Mutating a nanobody against a molybdopterin synthase subunit

The target is the molybdopterin synthase sulfur carrier subunit from Reichenbachiella.

Target sequence: MSDFQIKVVAFGIARDIMGGKQLELVVQEGATVSIAMSLLKEKFPAFEQLTSLNLAINEEYVNGDYQIKSGDELVLIPPVSGG

Starting nanobody, numbered sequentially along the chain: QVQLQESGGGLVQAGGSLRLSCAASGRNLSYYVVGWYRQAPGKEREFVATIRMSGGTNYADSVKGRFTISRDNAKNTVYLQMNSLKPEDTAVYYCAAMIAIRLLDNDSLSFQADYWGQGTQVTVSS

Predicted complex (target, then binder):
């Protein structure tokens, strides 16, 4: 079984929750976006408080079923309030 | 989310062997770096061994050559085989799981375990 790292890039309130703009997350081969998000929520519990969070890979919105590939960049895009 | 349960501790004479088990419920341990730590009376908790998701291992110098960490993903269990035990190995042994995350905005490495078991006592008599 192999693992690989992906970059996670945050915007808006997601930056405050992570304590930074970006991080590396190591996942196992076959991991989905749902798995990656569950690991992020385990590390940064404040993500549980968000009512919605858009997720993108390679500039395309994705859902939790997306199977992550080596080289992917996961982008966390919270809703913009007050807009 | 994962709950960890250690077992296999006990009383053993110096030179003997024990195998500790860390069984997990909830998420499979294949998603975490898993390690063993120990705390002797009057001392701080110290690193013993880790196993990465890829299977790579690392050991404290004090146990190298005597202890072996291994993983059985099908049983969702990590083991610590302890051979040639010494009285100074006496401690409560804890299993821990860690999410492999590194913040890129600061250069700090995080070695914080995210989940801990309750511990199992290992006592090595002379």
């Amino acid at each position: 079984m192999s693992d690989f790292q992906i970059k996670v890039v945050a915007f808006g309130i997601a930056r405050d929750i992570m304590g930074g703009k970006q991080l590396e997350l190591v996942v196992q081969e076959g991991a989905t976006v749902s798995i990656a998000m569950s690991l992020l929520k385990e590390k940064f519990p404040a993500f549980e408080q968000l009512t919605s969070l858009n997720l993108a890979i390679n500039e395309e919105y994705v859902n939790g079923d997306y199977q992550i590939k080596s080289g992917d960049e996961l982008v966390l895009i919270p809703p913009v309030s007050g807009g | 989310q994962v709950q960890l349960q250690e077992s296999g501790g006990g009383l053993v004479q110096a030179g003997g062997s024990l195998r500790l088990s860390c069984a997990a419920s909830g998420r499979n341990l294949s998603y975490y770096v898993v390690g063993w730590y120990r705390q002797a009376p009057g001392k701080e908790r110290e690193f013993v061994a880790t196993i990465r998701m890829s299977g790579g291992t690392n050991y404290a110098d004090s146990v190298k050559g005597r202890f072996t960490i291994s993983r059985d993903n099908a049983k969702n269990t990590v083991y610590l085989q302890m051979n040639s035990l010494k009285p100074e190995d006496t401690a409560v042994y804890y299993c821990a799981a860690m999410i492999a995350i590194r913040l890129l905005d600061n250069d700090s490495l995080s070695f914080q375990a995210d989940y801990w078991g309750q511990g199992t006592q290992v006592t090595v008599s002379s």

All structures and binding outcomes here are computed predictions, and none comes from an experiment.

Round 1 makes two mutations in CDR3 of the nanobody, I101N and Y115Q, and the predicted effect is strongly negative. In the starting design, Ile101 rests against target Leu23, Leu25 and Lys43, while Tyr115 hydrogen-bonds to target Glu42. The variant cannot be placed reliably on the target, so its contacts are unknown. Putting a polar amide among leucines is plausibly costly, and glutamine may not replace the tyrosine's bond, but the two effects cannot be separated. The starting design remains the baseline.

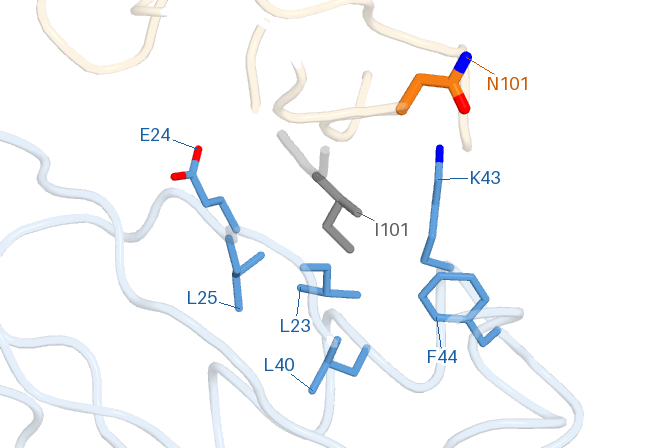
I101N laid onto the starting pose near target Leu23, Leu25 and Lys43, with the old side chain in gray, the new one in orange and target residues in blue. In every panel, a dashed line is a polar contact in that particular model; the discussion ignores those that don't recur across predictions.

Round 2 introduces S54G in CDR2, which is predicted to boost binding. Serine and glycine both hydrogen-bond to target Asp3 through the backbone, so that bond needs no side chain. Elsewhere, binder Tyr32 now lies against target Glu42, and binder Gln1 loses its backbone bond to that glutamate. Glycine allows backbone angles that other residues find difficult and may let the loop settle more comfortably, though the contacts do not establish this. The S54G design becomes the baseline.

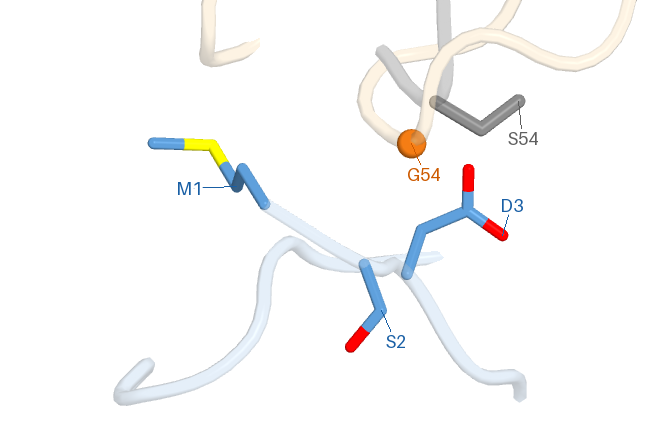
S54G beside target Met1, Ser2 and Asp3.

In round 3, the CDR3 mutation A100L leaves predicted binding about the same. Like alanine, leucine touches target Val26 and forms a main-chain hydrogen bond with it, the kind that joins neighboring strands. Binder Ile99 gains a backbone bond to target Lys43, while binder Tyr32 loses its packing against target Glu42. The position seems to work mainly through its backbone, with little use for extra carbons. Alanine stays.

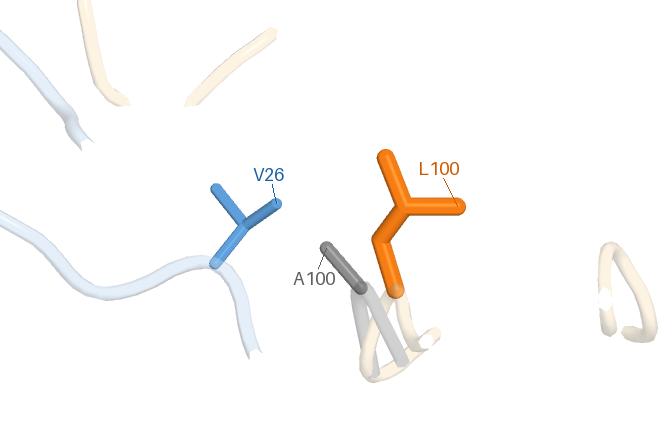
A100L next to target Val26.

Round 4 combines Y31N in CDR1 with S110L in CDR3, and the pair is predicted to diminish binding. The Tyr31 ring lies against target Gln28 and Ile35, whereas the shorter asparagine only grazes these and target Leu39. Position 110 has no lasting contact with the target as either serine or leucine. Lost ring packing is one possible cause and an indirect effect on CDR3 is another; this round cannot distinguish them. Neither mutation is kept.

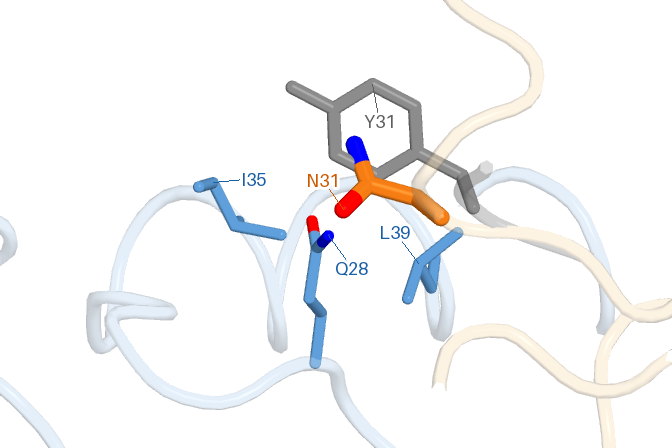
Y31N with target Gln28, Ile35 and Leu39.

Round 5 tries Y32R in CDR1, which is predicted to destabilize the complex severely. Tyr32 both hydrogen-bonds to target Glu42 and rests against it. Arginine replaces these contacts with a salt bridge, and binder Arg27 loses its hydrogen bond to target Ser38. Since Arg27 already pairs with Glu42, another positive charge may crowd it while giving up the ring's fit against the target helix. A new salt bridge need not repay what it displaces, and the baseline keeps tyrosine.

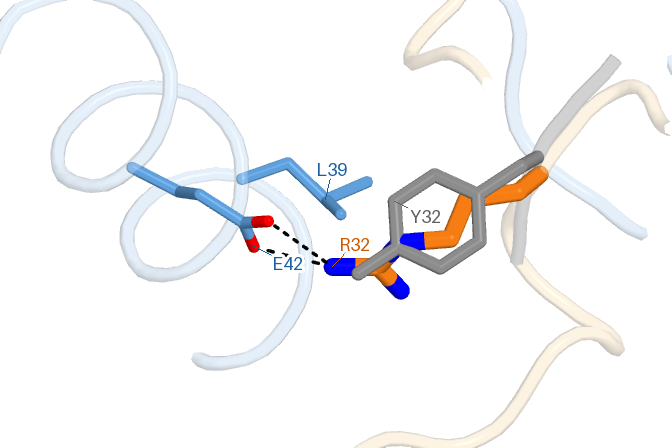
Y32R alongside target Leu39 and Glu42.

Round 6 makes M53Q in CDR2, and the predicted effect is neutral. Met53 touches target Val26 and Val27 and bonds through its backbone to target Asp3. Glutamine retains only the Val26 contact but adds a hydrogen bond to that valine's backbone. The two side chains are similarly long and flexible, and the new bond may offset what is lost. The baseline is unchanged.

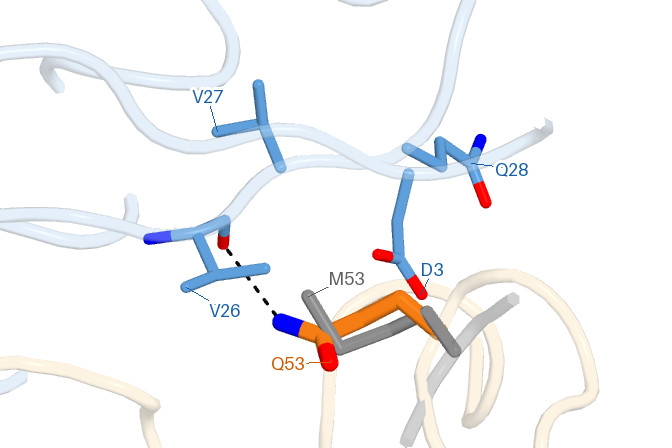
M53Q among target Asp3, Val26, Val27 and Gln28.

Round 7 takes Y31N alone, with essentially no change in predicted binding. Asparagine gives up the tyrosine's contacts with target Gln28 and Ile35 and settles against target Leu39. Other binder residues appear to compensate: Arg27, Tyr32 and Met53 gain packing against target Glu42, Leu39 and Gln28, respectively. Losing the ring is therefore not enough to explain round 4, which points to S110L or to the combination. Tyr31 stays in the baseline.

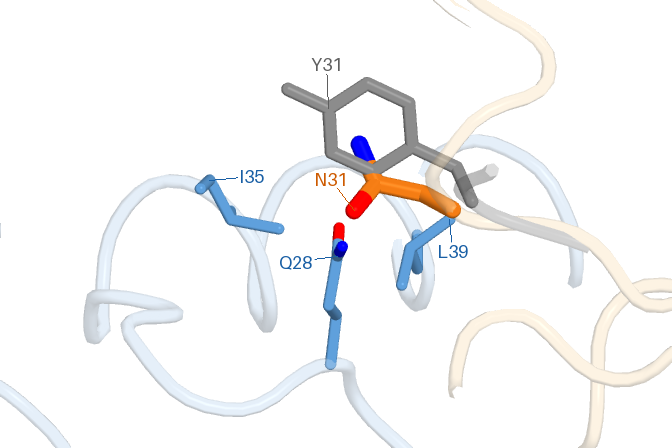
Y31N as a single mutation, near target Gln28, Ile35 and Leu39.

Round 8 returns to CDR2 with M53F, which is predicted to diminish binding sharply. Phenylalanine touches target Asp3 and Gln28 as well as the Val26 and Val27 that methionine reaches, but the backbone hydrogen bond to Asp3 disappears. Glutamine also loses that bond without penalty, so the likelier problem is a rigid, bulky ring that the loop accommodates poorly. Touching more of the target does not guarantee a better fit, and the mutation is dropped.

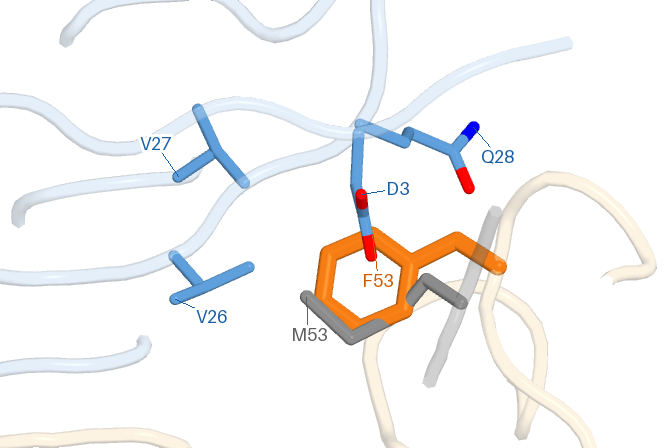
M53F with target Asp3, Val26, Val27 and Gln28.

In round 9 the mutation is L104K in CDR3, and its predicted effect is negative. Leu104 lies across the target strand residues Lys7, Gln22, Leu23 and Glu24, and its main chain hydrogen-bonds to that of Gln22. Lysine holds none of these contacts, and neighboring binder Asp105 lets go of target Gly20 and the Lys21 backbone. Some new packing, including binder Arg102 against target Glu24, does not make up the difference. A positive charge near target Lys7 may be unwelcome where a branched hydrocarbon fits. Leucine is retained.

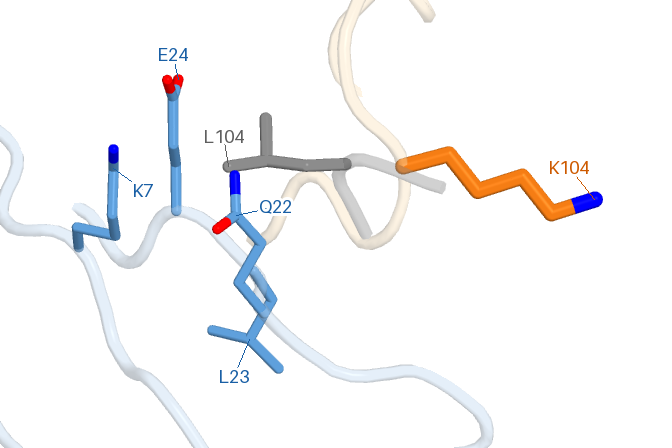
L104K by target Lys7, Gln22, Leu23 and Glu24.

Round 10 pairs A100D with L104Y, both in CDR3, and together they are predicted to destabilize the complex. Aspartate preserves alanine's contacts with target Val26. Tyrosine touches target Gln22 and Glu24 and hydrogen-bonds to the latter, but lacks leucine's contacts with Lys7 and Leu23 and its main-chain bond to Gln22. Binder Arg102 also loses its salt bridge to target Glu24. The visible disruption centers on position 104, although a charge beside Val26 could carry its own cost. Both mutations are discarded.

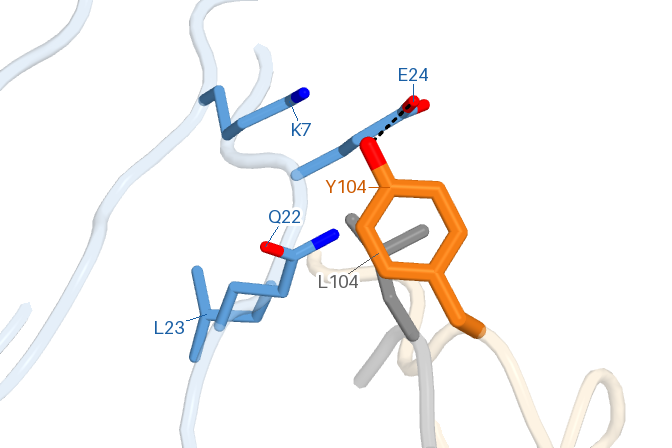
L104Y with target Lys7, Gln22, Leu23 and Glu24.

Round 11 tests Y115R at the end of CDR3, a change predicted to diminish binding. Tyrosine leans on target Glu42 and hydrogen-bonds to it, while arginine, despite its complementary charge, finds no stable partner on the target. Farther away, binder Leu104 and Asp105 lose contact with target Lys7 and Gly20, respectively. As at binder position 32, the surroundings of Glu42 seem to suit a ring bearing a hydroxyl better than an added arginine. The baseline stands.

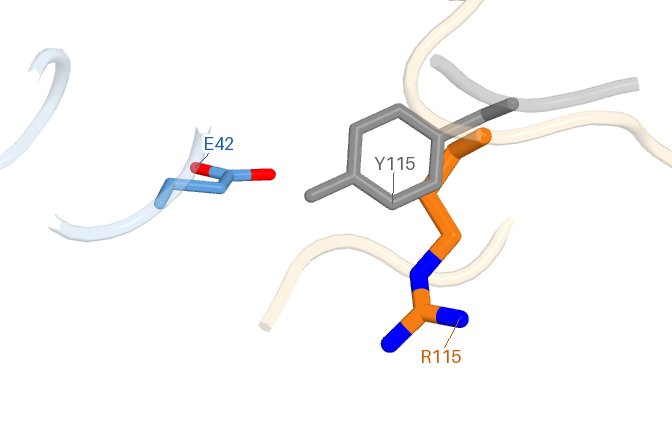
Y115R and target Glu42.

Round 12 brings D105I in CDR3, with a negative predicted effect. Asp105 sits against target Gly20 and hydrogen-bonds to the backbone of target Lys21. Isoleucine, whose side chain cannot form hydrogen bonds, merely brushes target Gly19, and binder Leu104 loses contact with target Lys7. This target loop offers exposed backbone, which probably calls for a polar partner. Aspartate remains.

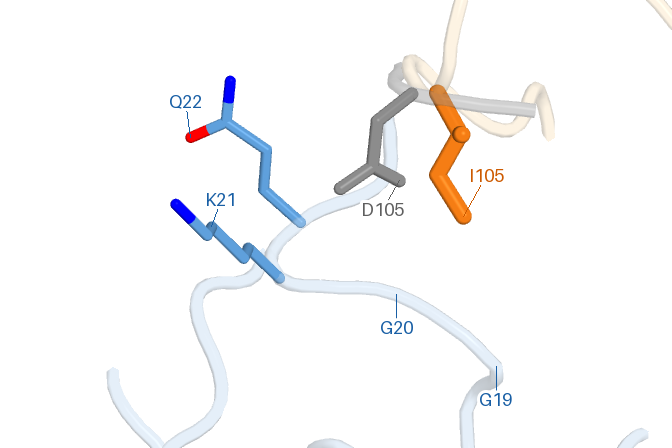
D105I near target Gly19, Gly20, Lys21 and Gln22.

In round 13, the CDR3 mutations A100T and L104T are predicted to destabilize the complex greatly. Thr100 keeps alanine's contacts with target Val26. Thr104 touches target Gln22 and hydrogen-bonds to its backbone, but leucine's main-chain pairing and its reach to target Lys7, Leu23 and Glu24 are gone. Binder Asp105 also loses its hold on target Gly20 and Lys21. Threonine may be too short and polar for position 104, though Thr100 could share responsibility. Neither is carried forward.

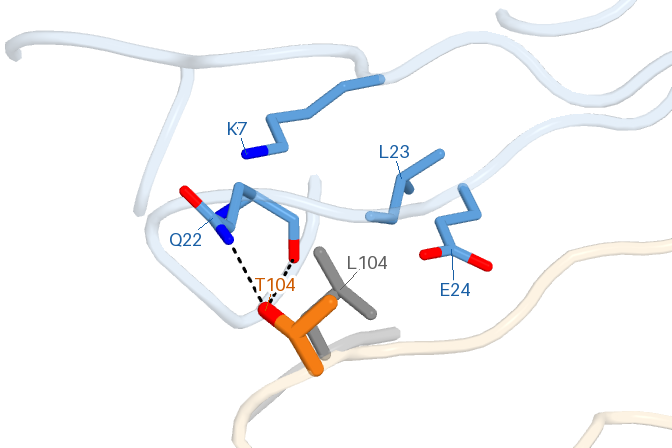
L104T beside target Lys7, Gln22, Leu23 and Glu24.

Round 14 joins Y31W in CDR1 with R52F in CDR2, and the predicted effect is negative. Tryptophan keeps the tyrosine's contact with target Ile35 but not with Gln28. In the baseline, Arg52 lies against target Asp3 and forms a salt bridge with it, whereas phenylalanine hardly reaches it. Binder Tyr32 also loses its packing against target Glu42. Removing the charge pair is a reasonable explanation, but neither mutation is tested alone. The baseline takes neither.

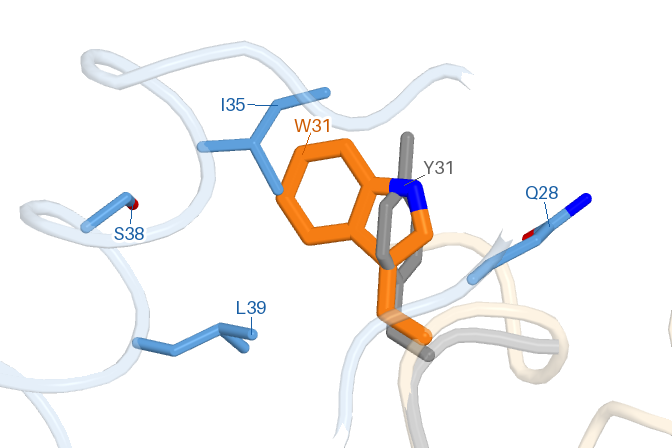
Y31W among target Gln28, Ile35, Ser38 and Leu39.

Round 15 makes G54N in CDR2 and I99W in CDR3, which are predicted to diminish binding greatly. In the baseline, the Gly54 backbone bonds to target Asp3, and Ile99 fits against Glu42 and Lys43 on the target helix. No trustworthy arrangement emerges for the variant, so any explanation is tentative. Tryptophan may be too large for the space beside the helix, and asparagine may undo the benefit of glycine. Both are set aside.

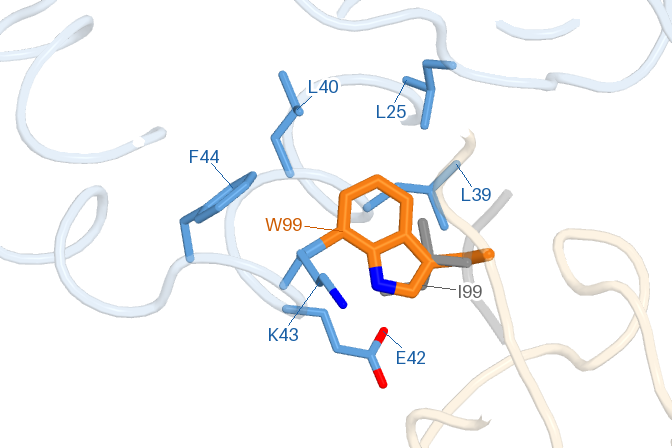
I99W with target Leu25, Leu39, Glu42 and Lys43.

Round 16 combines M53L in CDR2 with L109P in CDR3, and the pair is predicted to stabilize the complex. Leucine keeps methionine's contacts with target Val26 and Val27, and rests against target Asp3 in place of the backbone hydrogen bond. Binder Gln1 regains its backbone bond to target Glu42. Position 109 has no persistent target contact before or after. Leucine may suit the valines without the bulk of phenylalanine, and proline may stiffen CDR3 in a useful shape, but the credit cannot be divided. Both mutations enter the baseline.

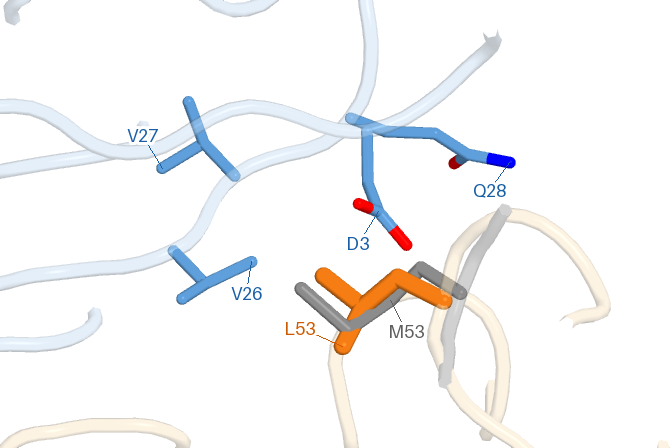
M53L next to target Asp3, Val26, Val27 and Gln28.

Round 17 applies S110L alone in CDR3, and predicted binding holds about level. Neither serine nor leucine engages the target consistently. Binder Arg102 gains packing against target Glu24, while binder Leu103 loses contact with target Leu23. Each mutation from round 4 is thus roughly neutral alone, which suggests that the combination is at fault there, although the baseline has since changed at adjacent position 109. Serine is kept.

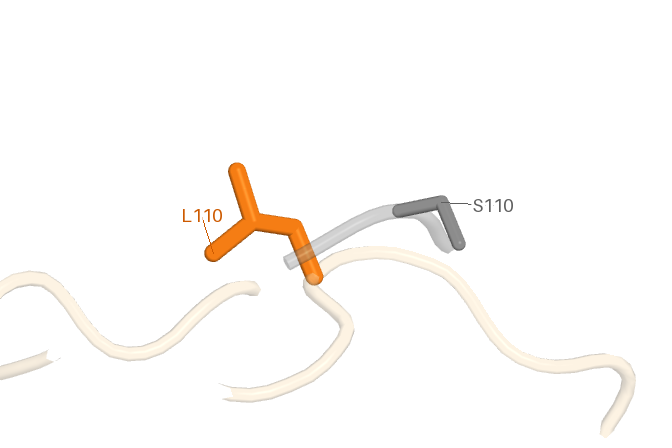
S110L, with no target residue near enough to be drawn.

The best design overall is the one from round 16, carrying M53L, S54G and L109P. Together these are predicted to boost binding greatly over the start, with moderate confidence in the modelled interface.

Final sequence: QVQLQESGGGLVQAGGSLRLSCAASGRNLSYYVVGWYRQAPGKEREFVATIRLGGGTNYADSVKGRFTISRDNAKNTVYLQMNSLKPEDTAVYYCAAMIAIRLLDNDSPSFQADYWGQGTQVTVSS

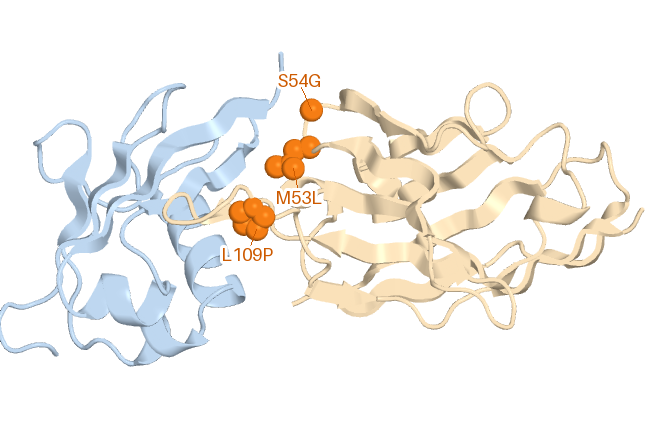
The whole final complex, with the target in pale blue, the binder in pale orange and the side chains that differ from the start as orange spheres.

The predictions favor a binder whose CDR3 runs along a target strand, with Ala100, Arg102 and Leu104 pairing their main chains with target Val26, Glu24 and Gln22. Binder position 100 accepts alanine or leucine. Position 104 favors leucine, since every replacement tried, alone or in a pair, loses that pairing and some packing. Position 105 favors a polar side chain such as aspartate, which can bond to the target Lys21 backbone. The binder's isoleucines at 99 and 101 supply hydrophobic contact and seem worth keeping, though they are changed only in pairs.

On the target helix, the predictions favor surrounding Glu42 with binder Arg27, Tyr32 and Tyr115, while binder Asp114, never varied, pairs with target Lys43. In CDR2 they favor Arg52 opposite target Asp3, a medium-sized, nonaromatic side chain at 53, and glycine at 54. Binder position 31 tolerates asparagine on its own, and Pro109 may help indirectly. The changes to avoid are arginine in place of either tyrosine at target Glu42, phenylalanine at binder position 53, lysine at 104 and isoleucine at 105.